# Editing a minibinder against a bacterial N-acetyltransferase

The target was a bacterial N-acetyltransferase.

Target sequence: MIAPDLTPPAPITVGLELSNFDSGEFSLNEWLKRRAFKNHAAGASRCFVVCAGTEVIGYYSLSAGAVSHEAAPKAMRRNMPDPLPVLLLGRLAVDKRHHNRGIGQAILRDAMLRAVNVSGDAGVFALLVHALSDPAKQFYLSRGFVESPLQPMTLIMTLETVRSILAEPD

Starting binder: DEVENELEFKMSVLYEGKEIPATVVVYRKNGILYVLVFLAEPYNKDFYFILDEDGKLVKINNDLSVVEQALKAYEKLR

Predicted structure:
């Protein structure tokens, strides 16, 4: 999935080259540079990176969370607790130089695999994301996410759907 | 050698009717002041604004209310 010259997603470490990272979204660039390692080290969220050598060219963040019952479509929340336990895919970004290489899809798949793994030891209803733009929203909608009834830029994918997608042949 | 954070502080912001913890990061690069507001996990909403050399607002990304709250908090700390 990820090109052979790139590392697979791995936890962020010190010493990585971050300064040239440009996803096209200023806040995502600055979060990587200013917050990602601090949040990872403190346990506030986990950050996973894809590198060309030591240069970060893609990343995502994952944290535990909960959303109100009303944030999910009725069909998804049937017989589920309130609030719904989720894993938040808080950020997903790929450097512009590497767009259209399938890296975003590969990163999302890594997040999905990790979510399933976590769900083996903790209650997780869904994977949740906040899209920053309409193109980002369409990327997620085309990959198994659906809109939250309460927040159209908030997208949800149940772990049941995650497992179904991961079981499909490529 | 790049710019380091000049100031990092925590505050509560009122966003969409809720008080949400946030981390504010302020740094300067080439005379321009950048102020970033990272809402706590799991909200994961990020805001920024840019001040020119005279401290005037040049650019913000979207939410004026969050920007105004962060500016007031920053001014108290200067």
């Amino acid at each position: 999935m990820i090109a052979p010259d790139l590392t697979p997603p791995a936890p962020i470490t010190v010493g990585l080259e971050l300064s040239n990272f440009d996803s096209g979204e200023f806040s995502l660039n600055e979060w990587l540079k200013r917050r990602a390692f601090k949040n990872h080290a403190a346990g506030a969220s986990r950050c996973f990176v894809v590198c060309a050598g030591t240069e970060v060219i893609g990343y995502y963040s994952l944290s535990a969370g909960a959303v109100s019952h009303e944030a999910a479509p009725k069909a998804m929340r049937r017989n589920m607790p309130d609030p719904l336990p989720v894993l938040l895919l808080g950020r997903l970004a790929v450097d512009k130089r590497h767009h259209n290489r399938g890296i975003g899809q590969a990163i999302l798949r890594d997040a999905m695999l990790r979510a399933v793994n976590v769900s083996g030891d903790a209650g997780v209803f869904a994977l949740l994301v906040h899209a920053l733009s309409d193109p980002a929203k369409q990327f997620y909608l085309s990959r198994g996410f659906v809109e939250s009834p309460l927040q159209p830029m908030t997208l949800i994918m149940t772990l049941e759907t995650v497992r179904s997608i991961l079981a499909e042949p490529d | 050698d790049e710019v380091e954070n000049e100031l990092e502080f925590k505050m509560s912001v009122l966003y969409e009717g809720k008080e949400i913890p946030a981390t504010v990061v302020v740094y300067r690069k080439n005379g321009i002041l950048y102020v970033l507001v990272f809402l706590a996990e799991p909200y994961n909403k990020d805001f920024y604004f840019i001040l020119d050399e005279d401290g005037k607002l040049v650019k913000i990304n979207n939410d004026l209310s969050v920007v105004e709250q962060a500016l007031k908090a920053y001014e108290k700390l200067r």

All structures and outcomes here were computed, and none has been checked by experiment.

## Val3Asp

Val3Asp, in a loop near the binder's N-terminus, was neither favored nor disfavored by the calculation. Valine had only grazed the target's Arg34, whereas aspartate formed a salt bridge with it. An exposed charge pair may gain little over contact with water. The starting binder remained the parent sequence.

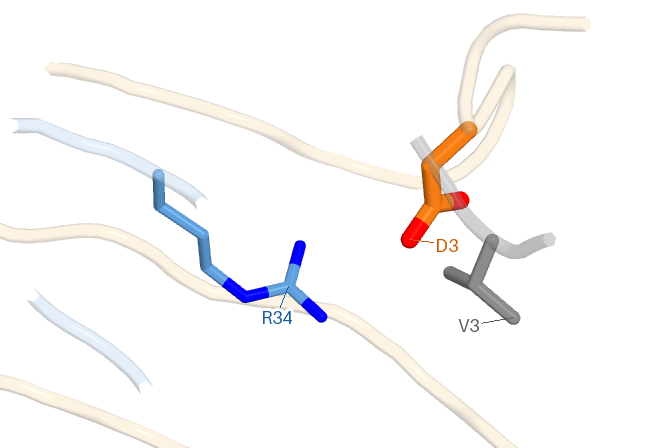
Val3Asp beside target Arg34, with the old side chain in gray, the new one in orange and the target in blue. Only one of the repeated predictions is pictured each time, with dashes for its possible hydrogen bonds; some don't hold up in repeat predictions, and the text doesn't count them.

## Leu36Asn and Leu39Phe

The calculation favored Leu36Asn with Leu39Phe, both in the binder's third strand. Leu36 had rested against Glu30 on a target helix. Asparagine kept that contact and added a hydrogen bond, plausibly because an amide suits a carboxylate better than a hydrocarbon does. Neither side chain at position 39 engaged the target steadily, but the binder's Phe38 now reached target Arg34. Neither edit was tested alone, and both entered the parent sequence.

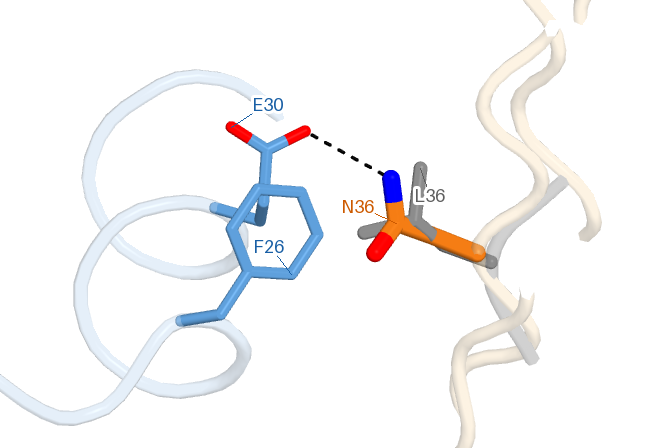
Leu36Asn with target Phe26 and Glu30.

## Asp1Glu and Phe47Gln

Asp1Glu at the N-terminus and Phe47Gln in the fourth strand were together disfavored and were dropped. Neither position had a lasting target contact before or after, so the contacts left this result unexplained.

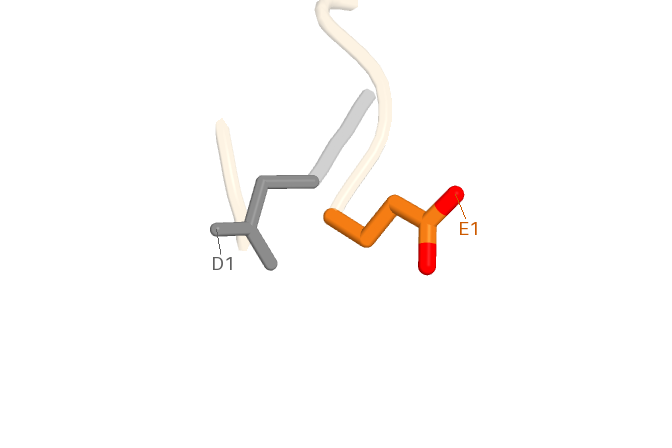
Asp1Glu, with no target residue close enough to draw.

## Tyr43Phe, Ile50Leu and Leu51Tyr

A design combining Tyr43Phe in a loop with Ile50Leu and Leu51Tyr in the fourth strand was disfavored. None of the old or new side chains touched the target consistently. The cost may have arisen in the binder's own packing, and the parent sequence stood.

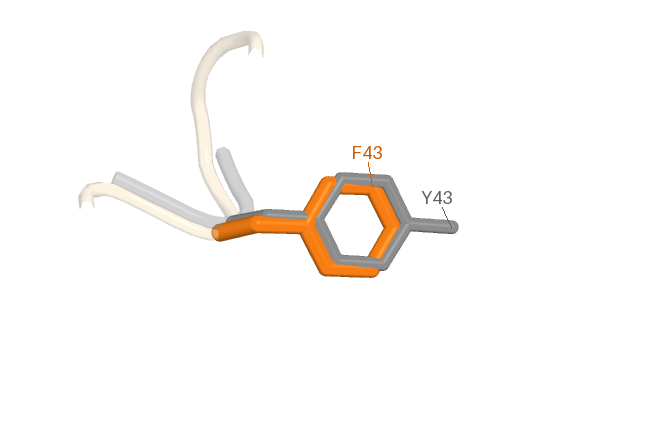
Tyr43Phe, with no target residue in drawing range.

## Asp1Glu and Glu75Lys

The calculation was indifferent to Asp1Glu paired with Glu75Lys, a charge reversal in the binder's helix. Both positions stayed out of the interface. Elsewhere, the binder's Lys10 came near the target's Arg35, bringing two positive charges together without an evident net penalty. Neither edit was kept.

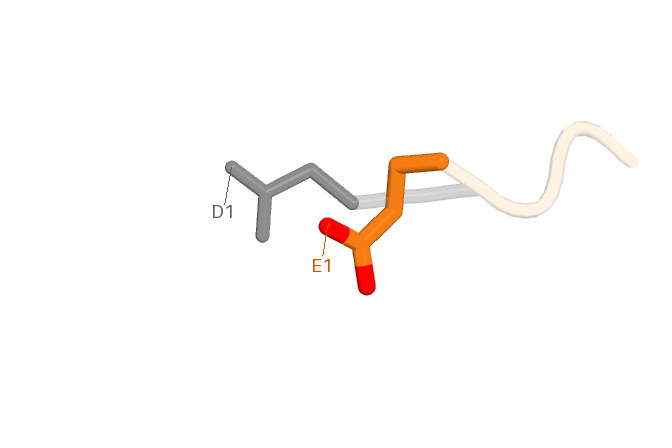
Asp1Glu, shown without any nearby target residue.

## Lys56Asn and Ile60Gly

Lys56Asn in a loop and Ile60Gly in the fifth strand came out about level with the parent sequence, which was retained. Neither site held a steady target contact in either form. The binder's Phe38 lost its packing against target Arg34, suggesting that this contact was dispensable.

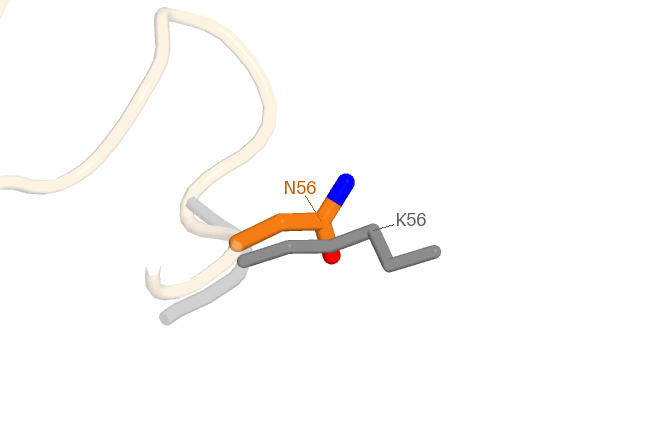
Lys56Asn, with no target residue near enough to show.

## Glu8Lys and Asn44Gln

Glu8Lys in the first strand and Asn44Gln in a loop were strongly disfavored and were discarded. Glu8 had formed salt bridges with the target's Arg35 and Lys38. Asn44 had lain against target Leu88 and Gly90, hydrogen bonding to the Gly90 backbone and to Arg91. The edited binder could not be placed reliably on the target. Lysine facing two positive residues was a likely cause, although the longer amide at position 44 may have contributed.

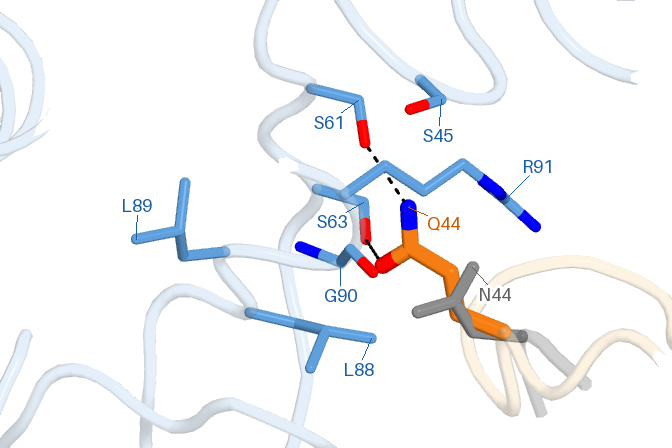
Asn44Gln among target residues including Leu88, Gly90 and Arg91.

## Tyr27Gln and Glu41Asp

The calculation heavily disfavored Tyr27Gln in the second strand combined with Glu41Asp in a loop. Tyr27 had hydrogen bonded to target Glu30 and leaned on both Glu30 and Arg34. Glu41 had touched target Ser45, hydrogen bonded to Ser63 and formed a salt bridge with Arg91. No dependable binding arrangement emerged, perhaps because glutamine lacked the ring's broad surface or aspartate lacked the reach. The parent sequence was unchanged.

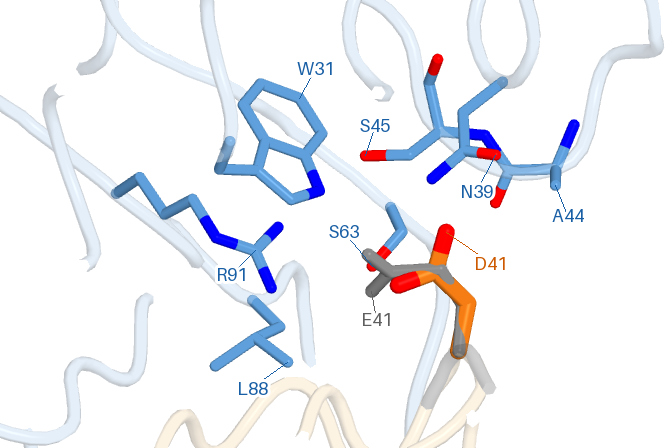
Glu41Asp with target residues including Ser45, Ser63 and Arg91.

## Asn5Glu, Glu41Lys and Asn44Tyr

Three loop edits, Asn5Glu, Glu41Lys and Asn44Tyr, were sharply disfavored as a group and were not adopted. The binder's position on the target became uncertain. Asn5 had no stable contact to lose, but Glu41 and Asn44 had both made polar contacts with target Arg91. Lysine at position 41 could have turned attraction to that arginine into repulsion, though this design did not isolate it.

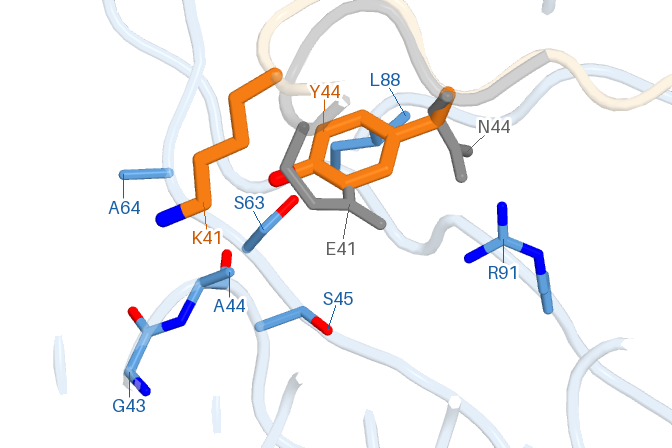
Asn44Tyr and Glu41Lys laid onto the parent sequence's pose, near target Ser63, Leu88 and Arg91.

## Lys10Ser, Tyr43Phe and Asn44Tyr

Lys10Ser in the first strand, with Tyr43Phe and Asn44Tyr, was favored by the calculation. Tyr44 gave up asparagine's hydrogen bonds but packed across the target's Leu88, Gly90, Arg91 and His130, a patch of strands that may suit a flat ring. Positions 10 and 43 made no steady contact before or after, though indirect effects remained possible. All three edits joined the parent sequence, so Tyr44 by itself was unlikely to explain the previous result.

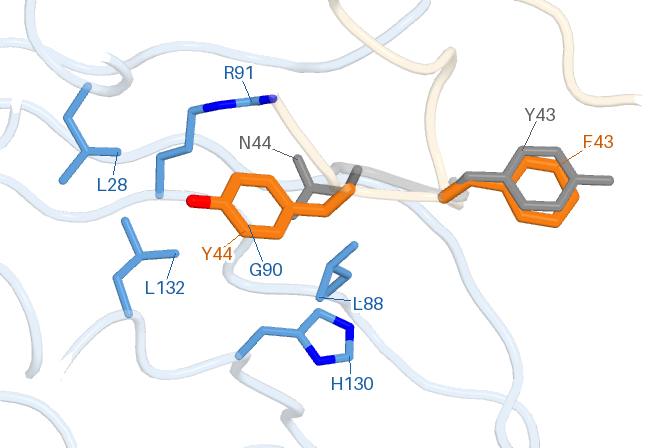
Asn44Tyr and Tyr43Phe near target Leu88, Gly90, Arg91 and His130.

## Asn36Val and Tyr48Leu

The strand edits Asn36Val and Tyr48Leu were disfavored by a wide margin, yielded no convincing complex and were set aside. Valine could not supply Asn36's hydrogen bond to target Glu30, and leucine lacked the aromatic ring with which Tyr48 had met target Phe26. Either loss, or both, could have been responsible.

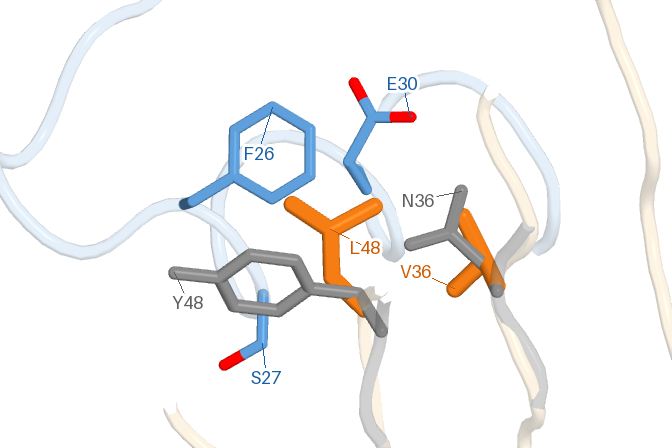
Tyr48Leu and Asn36Val laid onto the parent sequence's pose, with target Phe26, Ser27 and Glu30.

## Phe47Gln and Ile60Gly

The calculation favored Phe47Gln together with Ile60Gly, and both were carried forward. Gln47 only brushed target Ser27 and Gly60 stayed out of contact, but the binder shifted on the target. Its Val3, Val25 and Pro42 gained packing against target Arg34, Arg35 and His130, respectively. In exchange, Glu41 lost its contact with target Ser45 and its salt bridge to Arg91, and Tyr44 left target Gly90.

Each edit had appeared earlier in a design that brought no gain. The benefit may therefore have depended on their pairing or on the updated parent sequence.

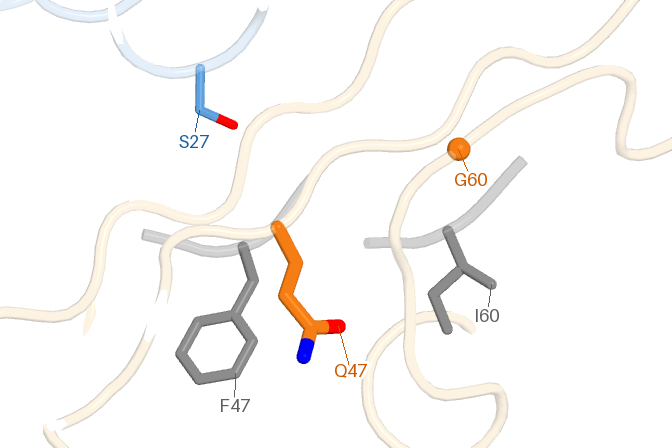
Phe47Gln and Ile60Gly, with target Ser27.

## Val3Asn and Pro42Trp

Val3Asn and Pro42Trp, both in loops, were strongly disfavored and were not kept. Asn3 replaced packing against target Arg34 with a hydrogen bond. Pro42 had touched target Leu88 and His130, and tryptophan extended that footprint to Leu128 and Val129 but lost a backbone hydrogen bond to His130. The binder's Asp1 also lost a salt bridge to target Arg34, and Val25 came away from target Arg35. Trading a rigid proline for a bulky ring may have disturbed the wider fit.

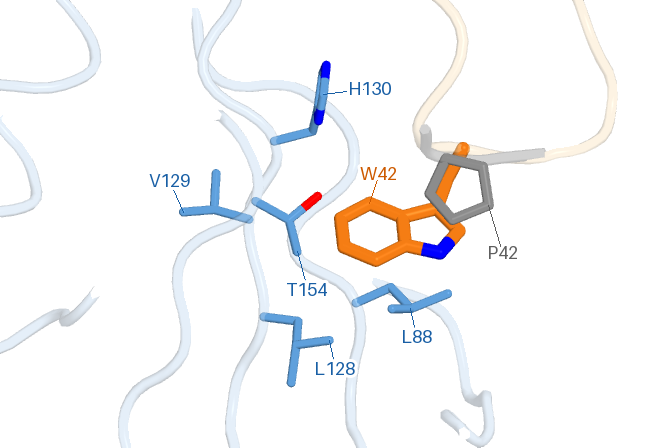
Pro42Trp with target Leu88, Leu128, Val129, His130 and Thr154.

## Asn5Glu and Glu75Lys

Asn5Glu with Glu75Lys was neither favored nor disfavored, leaving the parent sequence as it was. Neither the loop site nor the helix site engaged the target. The binder's Asp1 and Val3 both lost contact with target Arg34, another sign that the N-terminal tip probably mattered little.

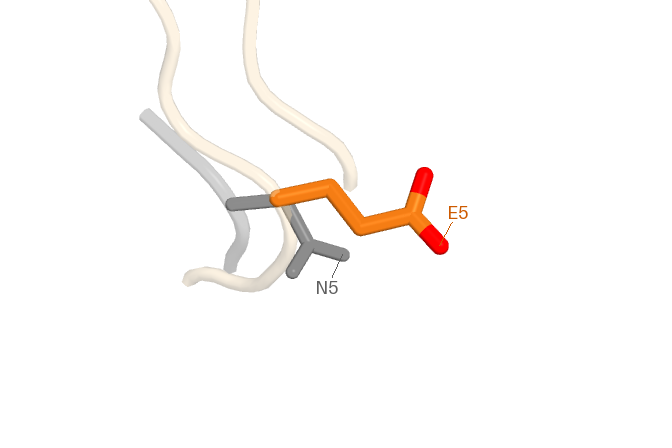
Asn5Glu, with no target residue close enough to appear.

## Phe49Gly

Phe49Gly, a lone edit in the fourth strand, was favored and became part of the parent sequence. Neither residue contacted the target steadily, so the effect appeared indirect. The binder's Phe39 gained a backbone hydrogen bond to target Arg91 and Ile50 settled against target Phe26, while Asp1 lost its salt bridge to target Arg34. Glycine often destabilizes strands, but here removing the ring may have let the modelled sheet adjust to the target.

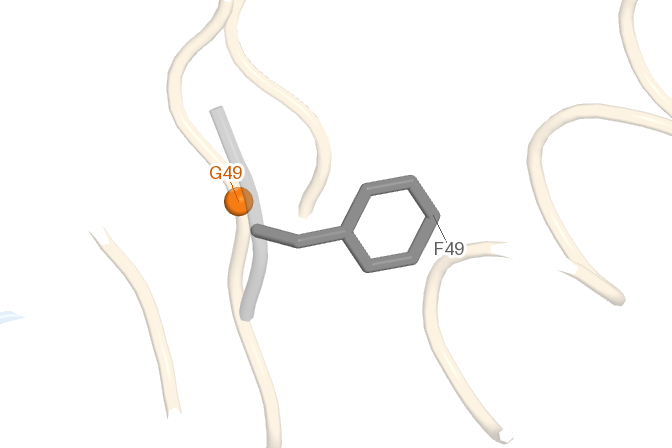
Phe49Gly, with no target residue within drawing distance.

## Phe43Gln, Asp46Asn and Tyr48Val

The calculation strongly disfavored the loop edits Phe43Gln and Asp46Asn combined with Tyr48Val, and none was retained. In the parent sequence, Phe43 had packed against target His130, Asp46 had paired with the charge of target Arg91, and Tyr48 had met target Phe26. With both rings and the negative charge gone, the binder had no trustworthy placement. The individual costs could not be separated.

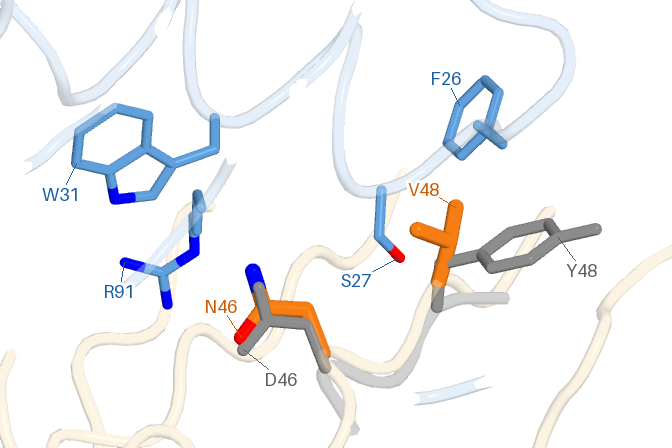
Asp46Asn and Tyr48Val laid onto the parent sequence's pose, with target Phe26, Ser27, Trp31 and Arg91.

## Lys45Leu and Gln47Phe

Lys45Leu in a loop, with the reversion Gln47Phe, was heavily disfavored and was dropped. Lys45's packing against target Leu132 and Gln47's light touch on target Ser27 both vanished. The binder's Tyr44 gained contact with target Gly90 and Arg91, and Asp46 with target Ser27. However, Phe39 lost its backbone hydrogen bond to target Arg91, while Pro42 and Phe43 parted from target Leu88 and His130, respectively. The loop seemed to have settled into a less suitable position.

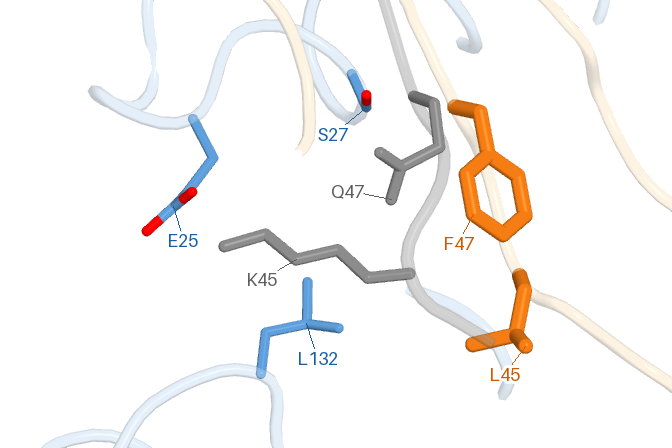
Lys45Leu and Gln47Phe with target Glu25, Ser27 and Leu132.

## The resulting binder and what the target wants

The best design was the one produced by Phe49Gly, and the calculation favored it far above the start. It carried Lys10Ser, Leu36Asn, Leu39Phe, Tyr43Phe, Asn44Tyr, Phe47Gln, Phe49Gly and Ile60Gly, and its interface was predicted with confidence.

Final binder: DEVENELEFSMSVLYEGKEIPATVVVYRKNGILYVNVFFAEPFYKDQYGILDEDGKLVKGNNDLSVVEQALKAYEKLR

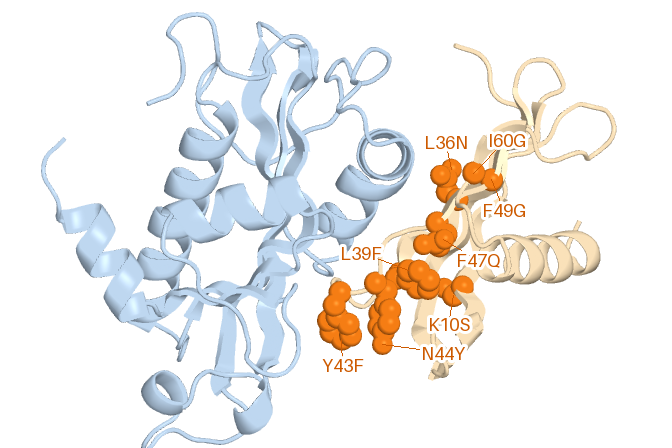
The final complex, with the target in pale blue, the binder in pale orange and side chains that differ from the start as orange spheres.

Along the target's helical face, the predictions favor acidic binder residues opposite positive charges: Glu6 for Arg34, and Glu8 for Arg35 and Lys38. They favor hydrogen bond donors, Tyr27 and Asn36, beside target Glu30. Packing completes this face, with the binder's Tyr34, Tyr48 and Ile50 around target Phe26, Phe38 against target Trp31, and Thr23 and Val25 along target Arg35.

Across the target's strands, they favor a binder loop with compact Pro42 and aromatic Phe43 at target His130, Lys45 against target Leu132, and acidic Asp46 at target Arg91, which also hydrogen bonds to the binder's backbone at Phe39. The binder's Glu41 and Tyr44 were no longer among the main final contacts. Glycine at position 49, and Gln47 paired with Gly60, appeared to help indirectly.

The predictions disfavor designs with lysine at binder position 8 or 41, tryptophan at 42, or no aromatic ring at 27 or 48, although each of these was tested only alongside other edits.